# Minibinder substitutions against an EthD family reductase

The target was an EthD family reductase.

Target sequence: MIKVNVLYPNGPQATFDFDYYRNTHLPLVAELLGDALQDKHVEMGLDASPGGEKAPYIAIGSLYFATVEAFHASLGPHAEQLMADVINFTNTQPSFQVSELL

Starting binder sequence: DVLEEVREILRLAREGLGPQFRFLAEFFYQAVLYAERHRDEGVDADRYARIFEDYMRAFERLAERRGDEEARRVLRRMRRLVERLERRLRQ

Here is the predicted structure of the unmutated complex.
Amino acid sequence: MIKVNVLYPNGPQATFDFDYYRNTHLPLVAELLGDALQDKHVEMGLDASPGGEKAPYIAIGSLYFATVEAFHASLGPHAEQLMADVINFTNTQPSFQVSELL
Amino acid sequence: DVLEEVREILRLAREGLGPQFRFLAEFFYQAVLYAERHRDEGVDADRYARIFEDYMRAFERLAERRGDEEARRVLRRMRRLVERLERRLRQ
């Protein structure tokens, strides 16, 4: 099983609409990627204490696939549409990490 | 070398084509890298050919909407690279 993390960087001007992500973006991801997508969720960054340090990421999206091939095969046809939706919920530019669950 | 060419495509996308091209080039790069690392283990060449072609078609759609010559130049590089990758995986 593999996990794709979508890492939305935090910053003084960073915004993220969690209701849109949960209620619109993730359902769109699930609709387009179909059975290749095995699970999905989003995590809200919590600021560290003490000292008031901000979380490094305002949000982290998590998507799960059986294999790296399943991820690329399902994403490719829809990558443009999914990337175009990002402006509707955040002003940040995400980075991505593909990892294998051990 | 195919990995050097895909790194050049990614560099060009990062420097001048904007975030949507950058993300597509990054996903394409990761797909190429994974296929090349696992080539000797018997990757499914037909499946990878479709993956590369789908990323290329997404790039084509963005390049058509953008309508600038730099995006078209990068797309031509990507097309030639996909042909090389498909032949390489079938060897």

All structures and effects on binding were computed, and none was measured.

## Design 1: R47M, D54W, R61H

With R47M, D54W and R61H, predicted binding was far weaker than for the starting binder, which remained the current lead. All three sat on binder helix 3. M47 still touched target E69, and W54 still lay against target G76 and P77, while H61 replaced a salt bridge to target E80 with a hydrogen bond and packing. Removing two positive charges beside glutamates may have hurt, as may the bulky tryptophan, but their effects were not separated.

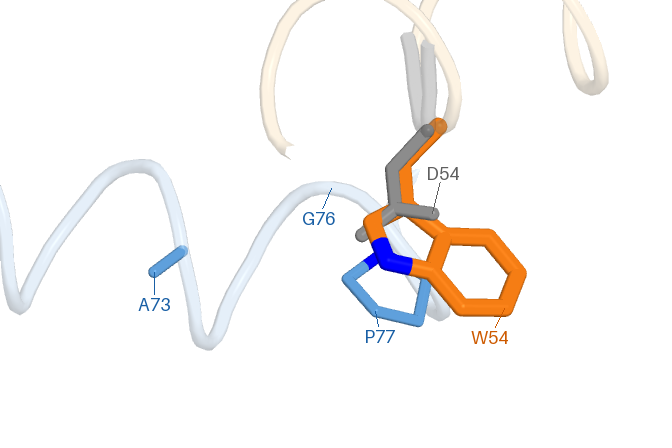
D54W beside target A73, G76 and P77, with the old side chain gray, the new one orange and target residues blue. Dashes in these pictures mark polar contacts in a single prediction; the description keeps to bonds found in a majority of the models.

## Design 2: L24F, Y55Q, A58Y

Together, L24F, Y55Q and A58Y were predicted to be very harmful and were dropped. Binder Y55 had hydrogen-bonded to target H72 and rested against H72 and G76. Q55 instead bonded to the target backbone at P77 and E80, Y58 leaned on target E80, and F24, on helix 2, found no consistent partner. The binder shifted, and its F27 lost target M83, suggesting that the original residues had helped set its position.

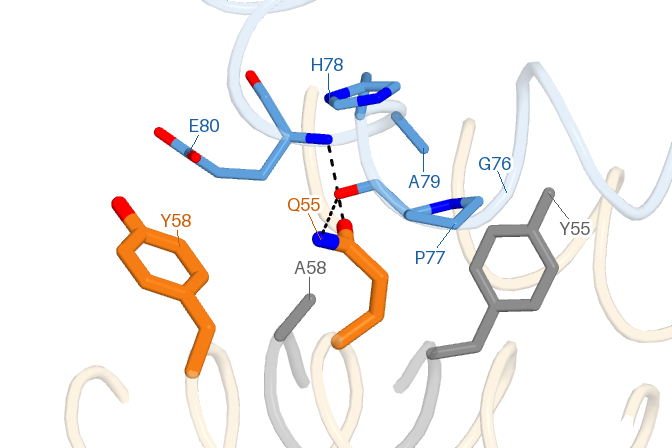
Y55Q and A58Y near target G76, P77 and E80, with the old binder superimposed on the new pose.

## Design 3: Q30H, L62V

The design carrying Q30H and L62V was superior by the score and became the current lead. On binder helix 2, Q30 had only grazed target H72, whereas H30 hydrogen-bonded to it and nestled against target H72, F96 and V98. On helix 3, the shorter V62 gave up most of leucine's contact with target E80. Histidine therefore seemed the likelier contributor, since its ring offers both a polar group and a flat face to this mixed patch.

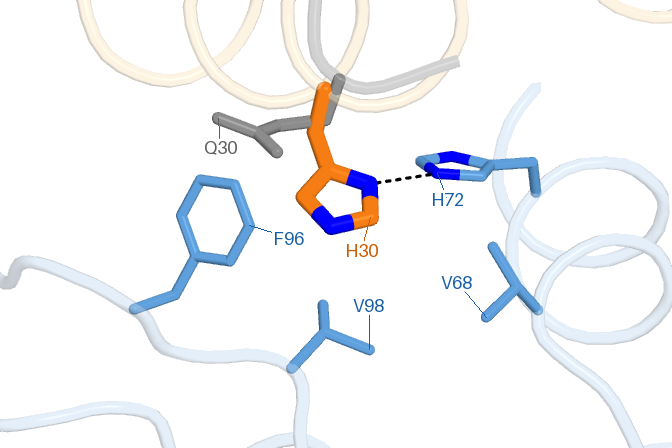
Q30H among target V68, H72, F96 and V98.

## Design 4: F23M, Y34H

F23M with Y34H was predicted to be neutral, leaving the current lead unchanged. Both lay on binder helix 2. M23 kept phenylalanine's contacts with target M83, P94 and S95 and added F96, while H34 touched target V68 as tyrosine had. Binder Y48 lost its hydrogen bond to target E69. A flexible hydrophobic side chain apparently could stand in for the ring at position 23.

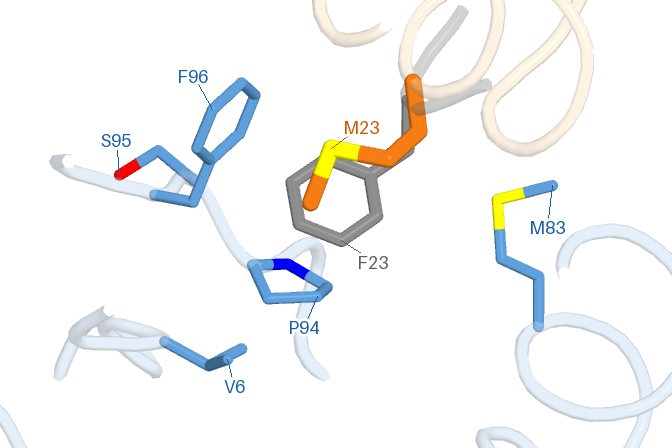
F23M beside target M83, P94, S95 and F96.

## Design 5: Q20L, H30Q, V62Y

Predicted binding was weaker with Q20L, H30Q and V62Y, and none was kept. Returning binder position 30 to glutamine removed the hydrogen bond to target H72 and the contacts with target F96 and V98, a plausible cause of the decline. L20, on helix 2, touched target E80 as well as M83. Y62 only skimmed target E80 despite its size, and binder R61 lost its packing there.

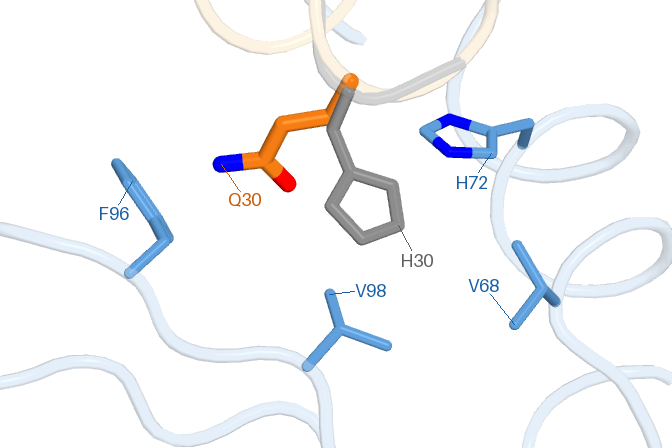
H30Q facing target H72, F96 and V98.

## Design 6: H30Q, A31S, R47T

Combining H30Q, A31S and R47T gave a design inferior by the score, so the current lead stood. Binder S31 still met target H72 and T47 still met target E69, but Q30 again forfeited histidine's contacts, and binder R61 again stopped resting against target E80. A second decline involving this reversal strengthened the case for H30, although other substitutions accompanied it both times.

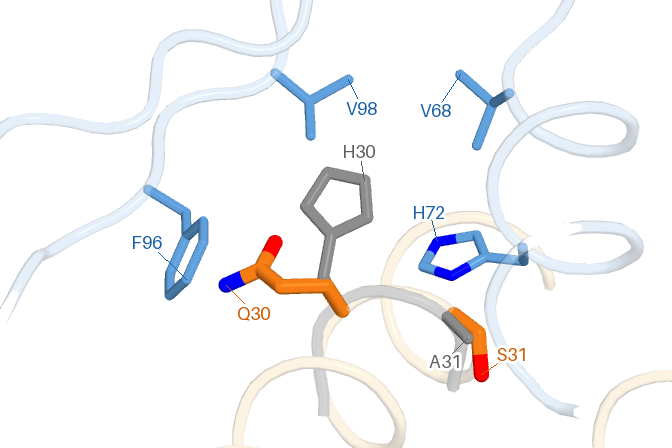
H30Q and A31S near target V68, H72, F96 and V98.

## Design 7: P19E, F23I, V62A

P19E, F23I and V62A were predicted to be harmless, but offered no advantage and were not adopted. On binder helix 2, E19 turned proline's faint contact with target Q93 into a hydrogen bond. I23 retained target M83 and P94 but lost S95, and A62, like valine, hardly reached target E80. Binder Q20 and R22 gained hydrogen bonds to target E80 and the P94 backbone, respectively. These bonds may have been worth little, or may have offset lost packing.

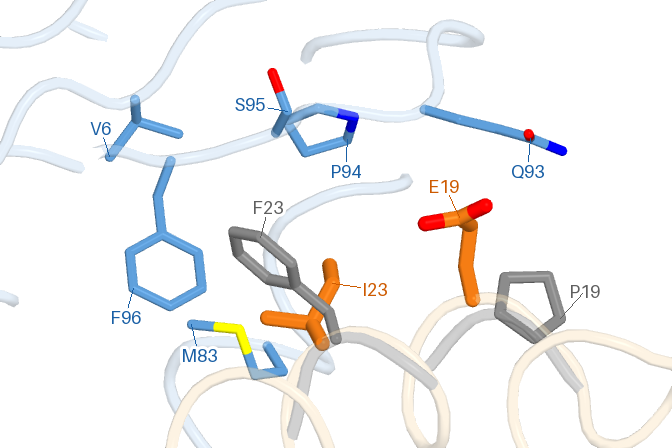
F23I and P19E alongside target M83, Q93, P94 and S95.

## Design 8: I51V, D54F

The pair I51V and D54F was predicted to be strongly deleterious and was discarded. Binder I51 had lain against target H72 and A73, and D54 against target G76 and P77. The variant could not be placed reliably, so its contacts offered no explanation. As in design 1, an aromatic residue at position 54 accompanied a large decline, hinting that bulk fitted poorly there, though shortening I51 may also have mattered.

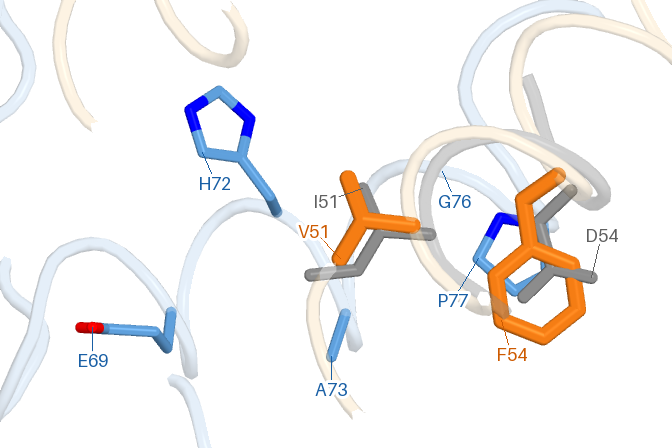
D54F and I51V with target H72, A73, G76 and P77.

## Design 9: Q20W, F27L

After Q20W and F27L, predicted binding was essentially unchanged, and the current lead stayed. Binder W20 reached beyond target M83 to A84 and V86. On the same helix, L27 kept phenylalanine's contacts with target F71, L75 and F96 but lost M83. Leucine seemed an acceptable match for this hydrophobic patch, although the larger tryptophan could have masked a cost.

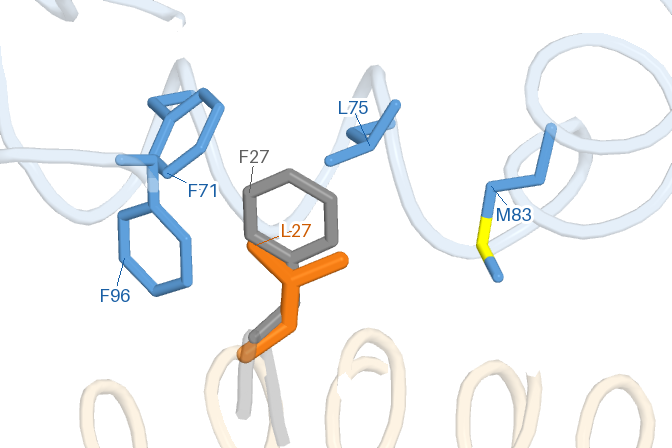
F27L among target F71, L75, M83 and F96.

## Design 10: F23G, L24H, A58E

F23G, L24H and A58E made the design far inferior by the score and were not retained. Its position on the target was too uncertain to assign contacts. Glycine removed the side chain that had covered target M83, P94 and S95, and it generally destabilizes helices. H24 put a polar ring where leucine had met target A79, and E58 introduced negative charge at a position near target E80. Any of these could have contributed.

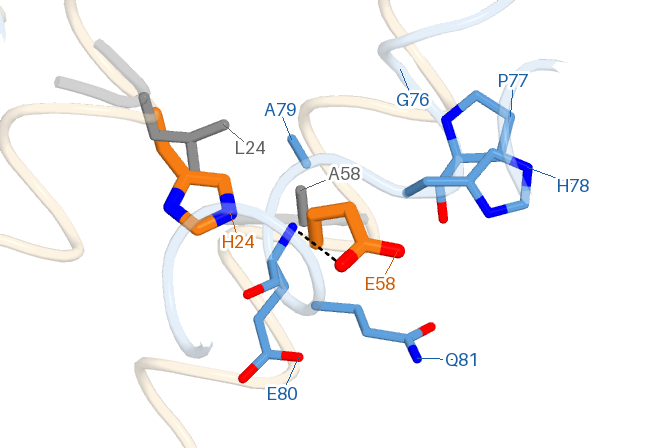
A58E and L24H near target G76, A79 and E80.

## Design 11: F27W, Y34V, I51E

Predicted binding was much weaker with F27W, Y34V and I51E, so the current lead held. No trustworthy arrangement of the complex emerged, leaving only the old contacts as clues. Tryptophan may have been too large for the site binder F27 had occupied among target F71, L75, M83 and F96. V34 shortened the side chain that had reached target V68, and E51 put a charge where isoleucine had met target H72 and A73.

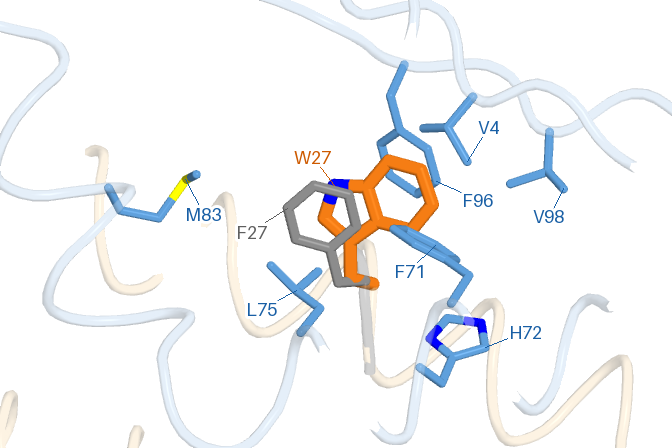
F27W near target F71, L75, M83 and F96, with the variant superimposed on the earlier design's pose.

## Design 12: E26S, R47E, Y55L

As a set, E26S, R47E and Y55L were predicted to be harmful and were left behind. Binder L55 could not make tyrosine's hydrogen bond to target H72, and binder H30 lost its packing against that histidine. E47 touched target A73 instead of E69, perhaps through charge repulsion, while the hydrogen bond to E69 passed from binder Y48 to Y34. S26, on helix 2, scarcely reached target F96. Along with design 2, this suggested that Y55 was worth preserving.

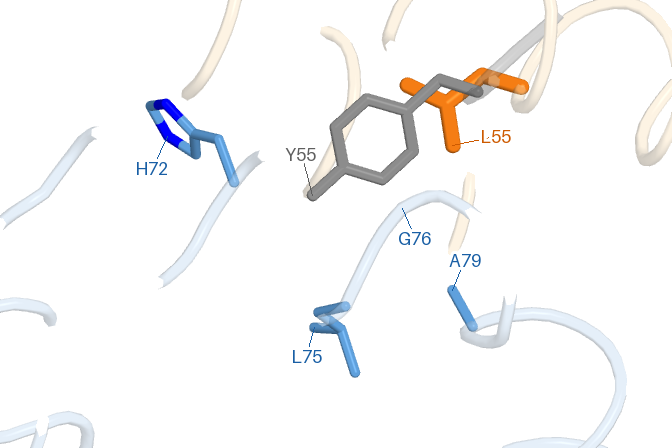
Y55L beside target H72, L75, G76 and A79.

## Design 13: F27Y, A31S, R61Y

The combination of F27Y, A31S and R61Y was predicted to be severely deleterious, and the current lead was kept. Binder F27 had occupied the hydrophobic patch around target F71, A31 had touched target H72, and R61 had lain against target E80. The substitutions added hydroxyl groups at all three sites and removed a positive charge beside the glutamate. With no dependable placement of the variant, contacts could not show which mattered.

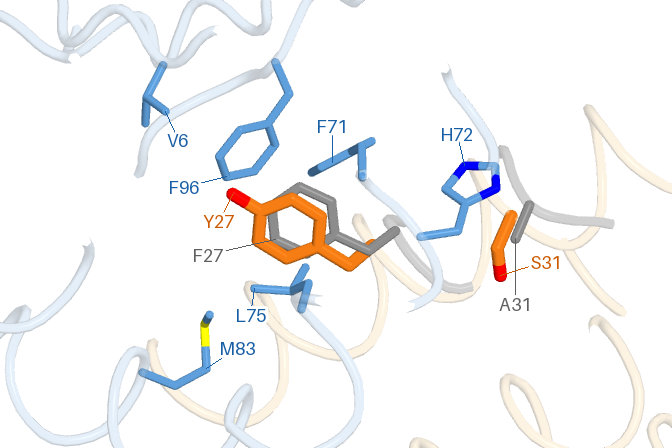
F27Y and A31S with target F71, H72, L75, M83 and F96.

## Design 14: L24I, E26A, F27Y

With L24I, E26A and F27Y, predicted binding was stronger, and this design became the current lead. Binder Y27 kept phenylalanine's contacts with target F71, L75, M83 and F96. I24 touched target A79 more lightly than leucine had, and A26 largely withdrew from target F96. Meanwhile, binder Y55 gained contacts with target L75 and A79, so the helices may have settled more snugly, though no single substitution could be credited. F27Y also appeared in design 13, suggesting that the decline there involved A31S, R61Y or the particular combination.

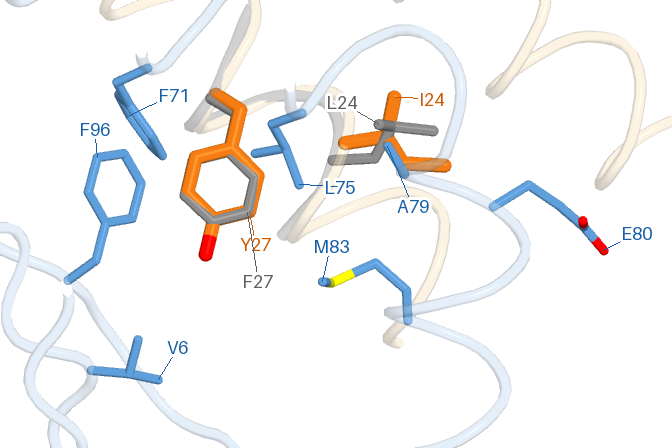
F27Y and L24I near target F71, L75, A79, M83 and F96.

## Design 15: Q20V, A58S

Q20V and A58S left the design level with the current lead by the score and were not carried forward. Binder V20 still touched target M83 and A84 but lost glutamine's hydrogen bond to the target E80 backbone. S58 bonded to the backbone of target G76 and A79, which alanine had only brushed. Binder I24 drew closer to target A79, E80 and M83, while binder P19 lost target Q93. Gains and losses may have cancelled.

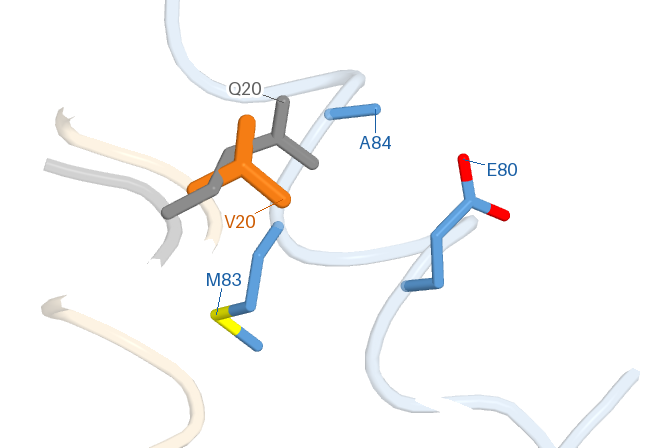
Q20V beside target E80, M83 and A84.

## Design 16: A26N, R61H

A26N together with R61H was predicted to be harmful, and neither was adopted. Binder N26, like alanine, made only slight contact with target F96. H61 exchanged arginine's hydrogen bond to the target P77 backbone for one to target E80, and binder Y55 lost its contacts with target L75 and A79. As in design 1, histidine may have been a poor replacement for arginine's length and charge.

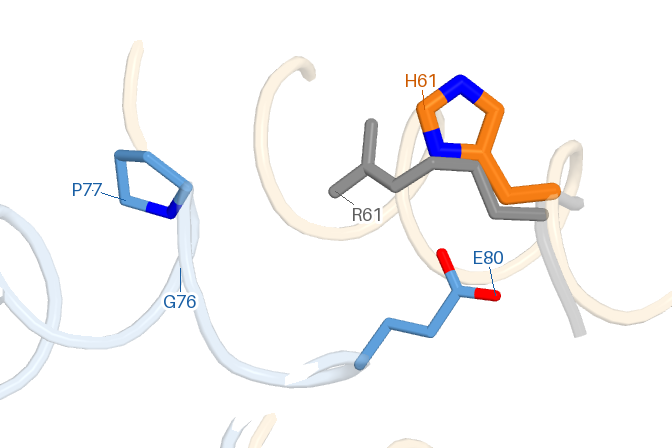
R61H near target G76, P77 and E80.

## The resulting binder

Design 14 was the best overall, with stronger predicted binding than the starting binder and a confidently modelled interface. It carried Q30H and L62V from design 3, plus L24I, E26A and F27Y.

Final binder sequence: DVLEEVREILRLAREGLGPQFRFIAAYFYHAVLYAERHRDEGVDADRYARIFEDYMRAFERVAERRGDEEARRVLRRMRRLVERLERRLRQ

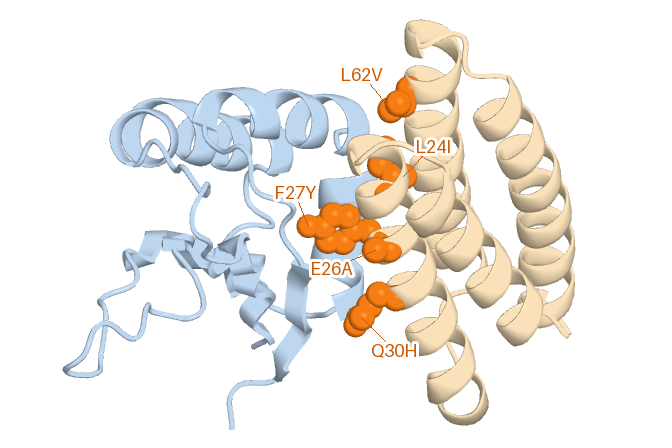
The whole final complex, with the target pale blue, the binder pale orange and side chains that differ from the start shown as orange spheres.

## What the predictions favored

On binder helix 2, the predictions favored hydrophobic side chains at position 23, against target M83 and P94, and at position 27, against target F71, L75, M83 and F96. The best design used F23 and Y27, while M23, I23 and L27 appeared in neutral combinations. Target H72 was best served by rings that could also hydrogen-bond, namely binder H30 and Y55, with the small A31 alongside.

On helix 3, the favored pattern set binder R47 and Y48 beside target E69, I51 against target H72 and A73, and R61 and R65 beside target E80. Binder positions 19, 20 and 62 seemed more permissive, and extra hydrogen bonds did not reliably strengthen predicted binding.

The predictions disfavored combinations that replaced binder H30, R47, I51, Y55 or R61, or that introduced G23, W27, S31 or an aromatic residue at position 54. Because substitutions always came in groups, each of these preferences remained an inference.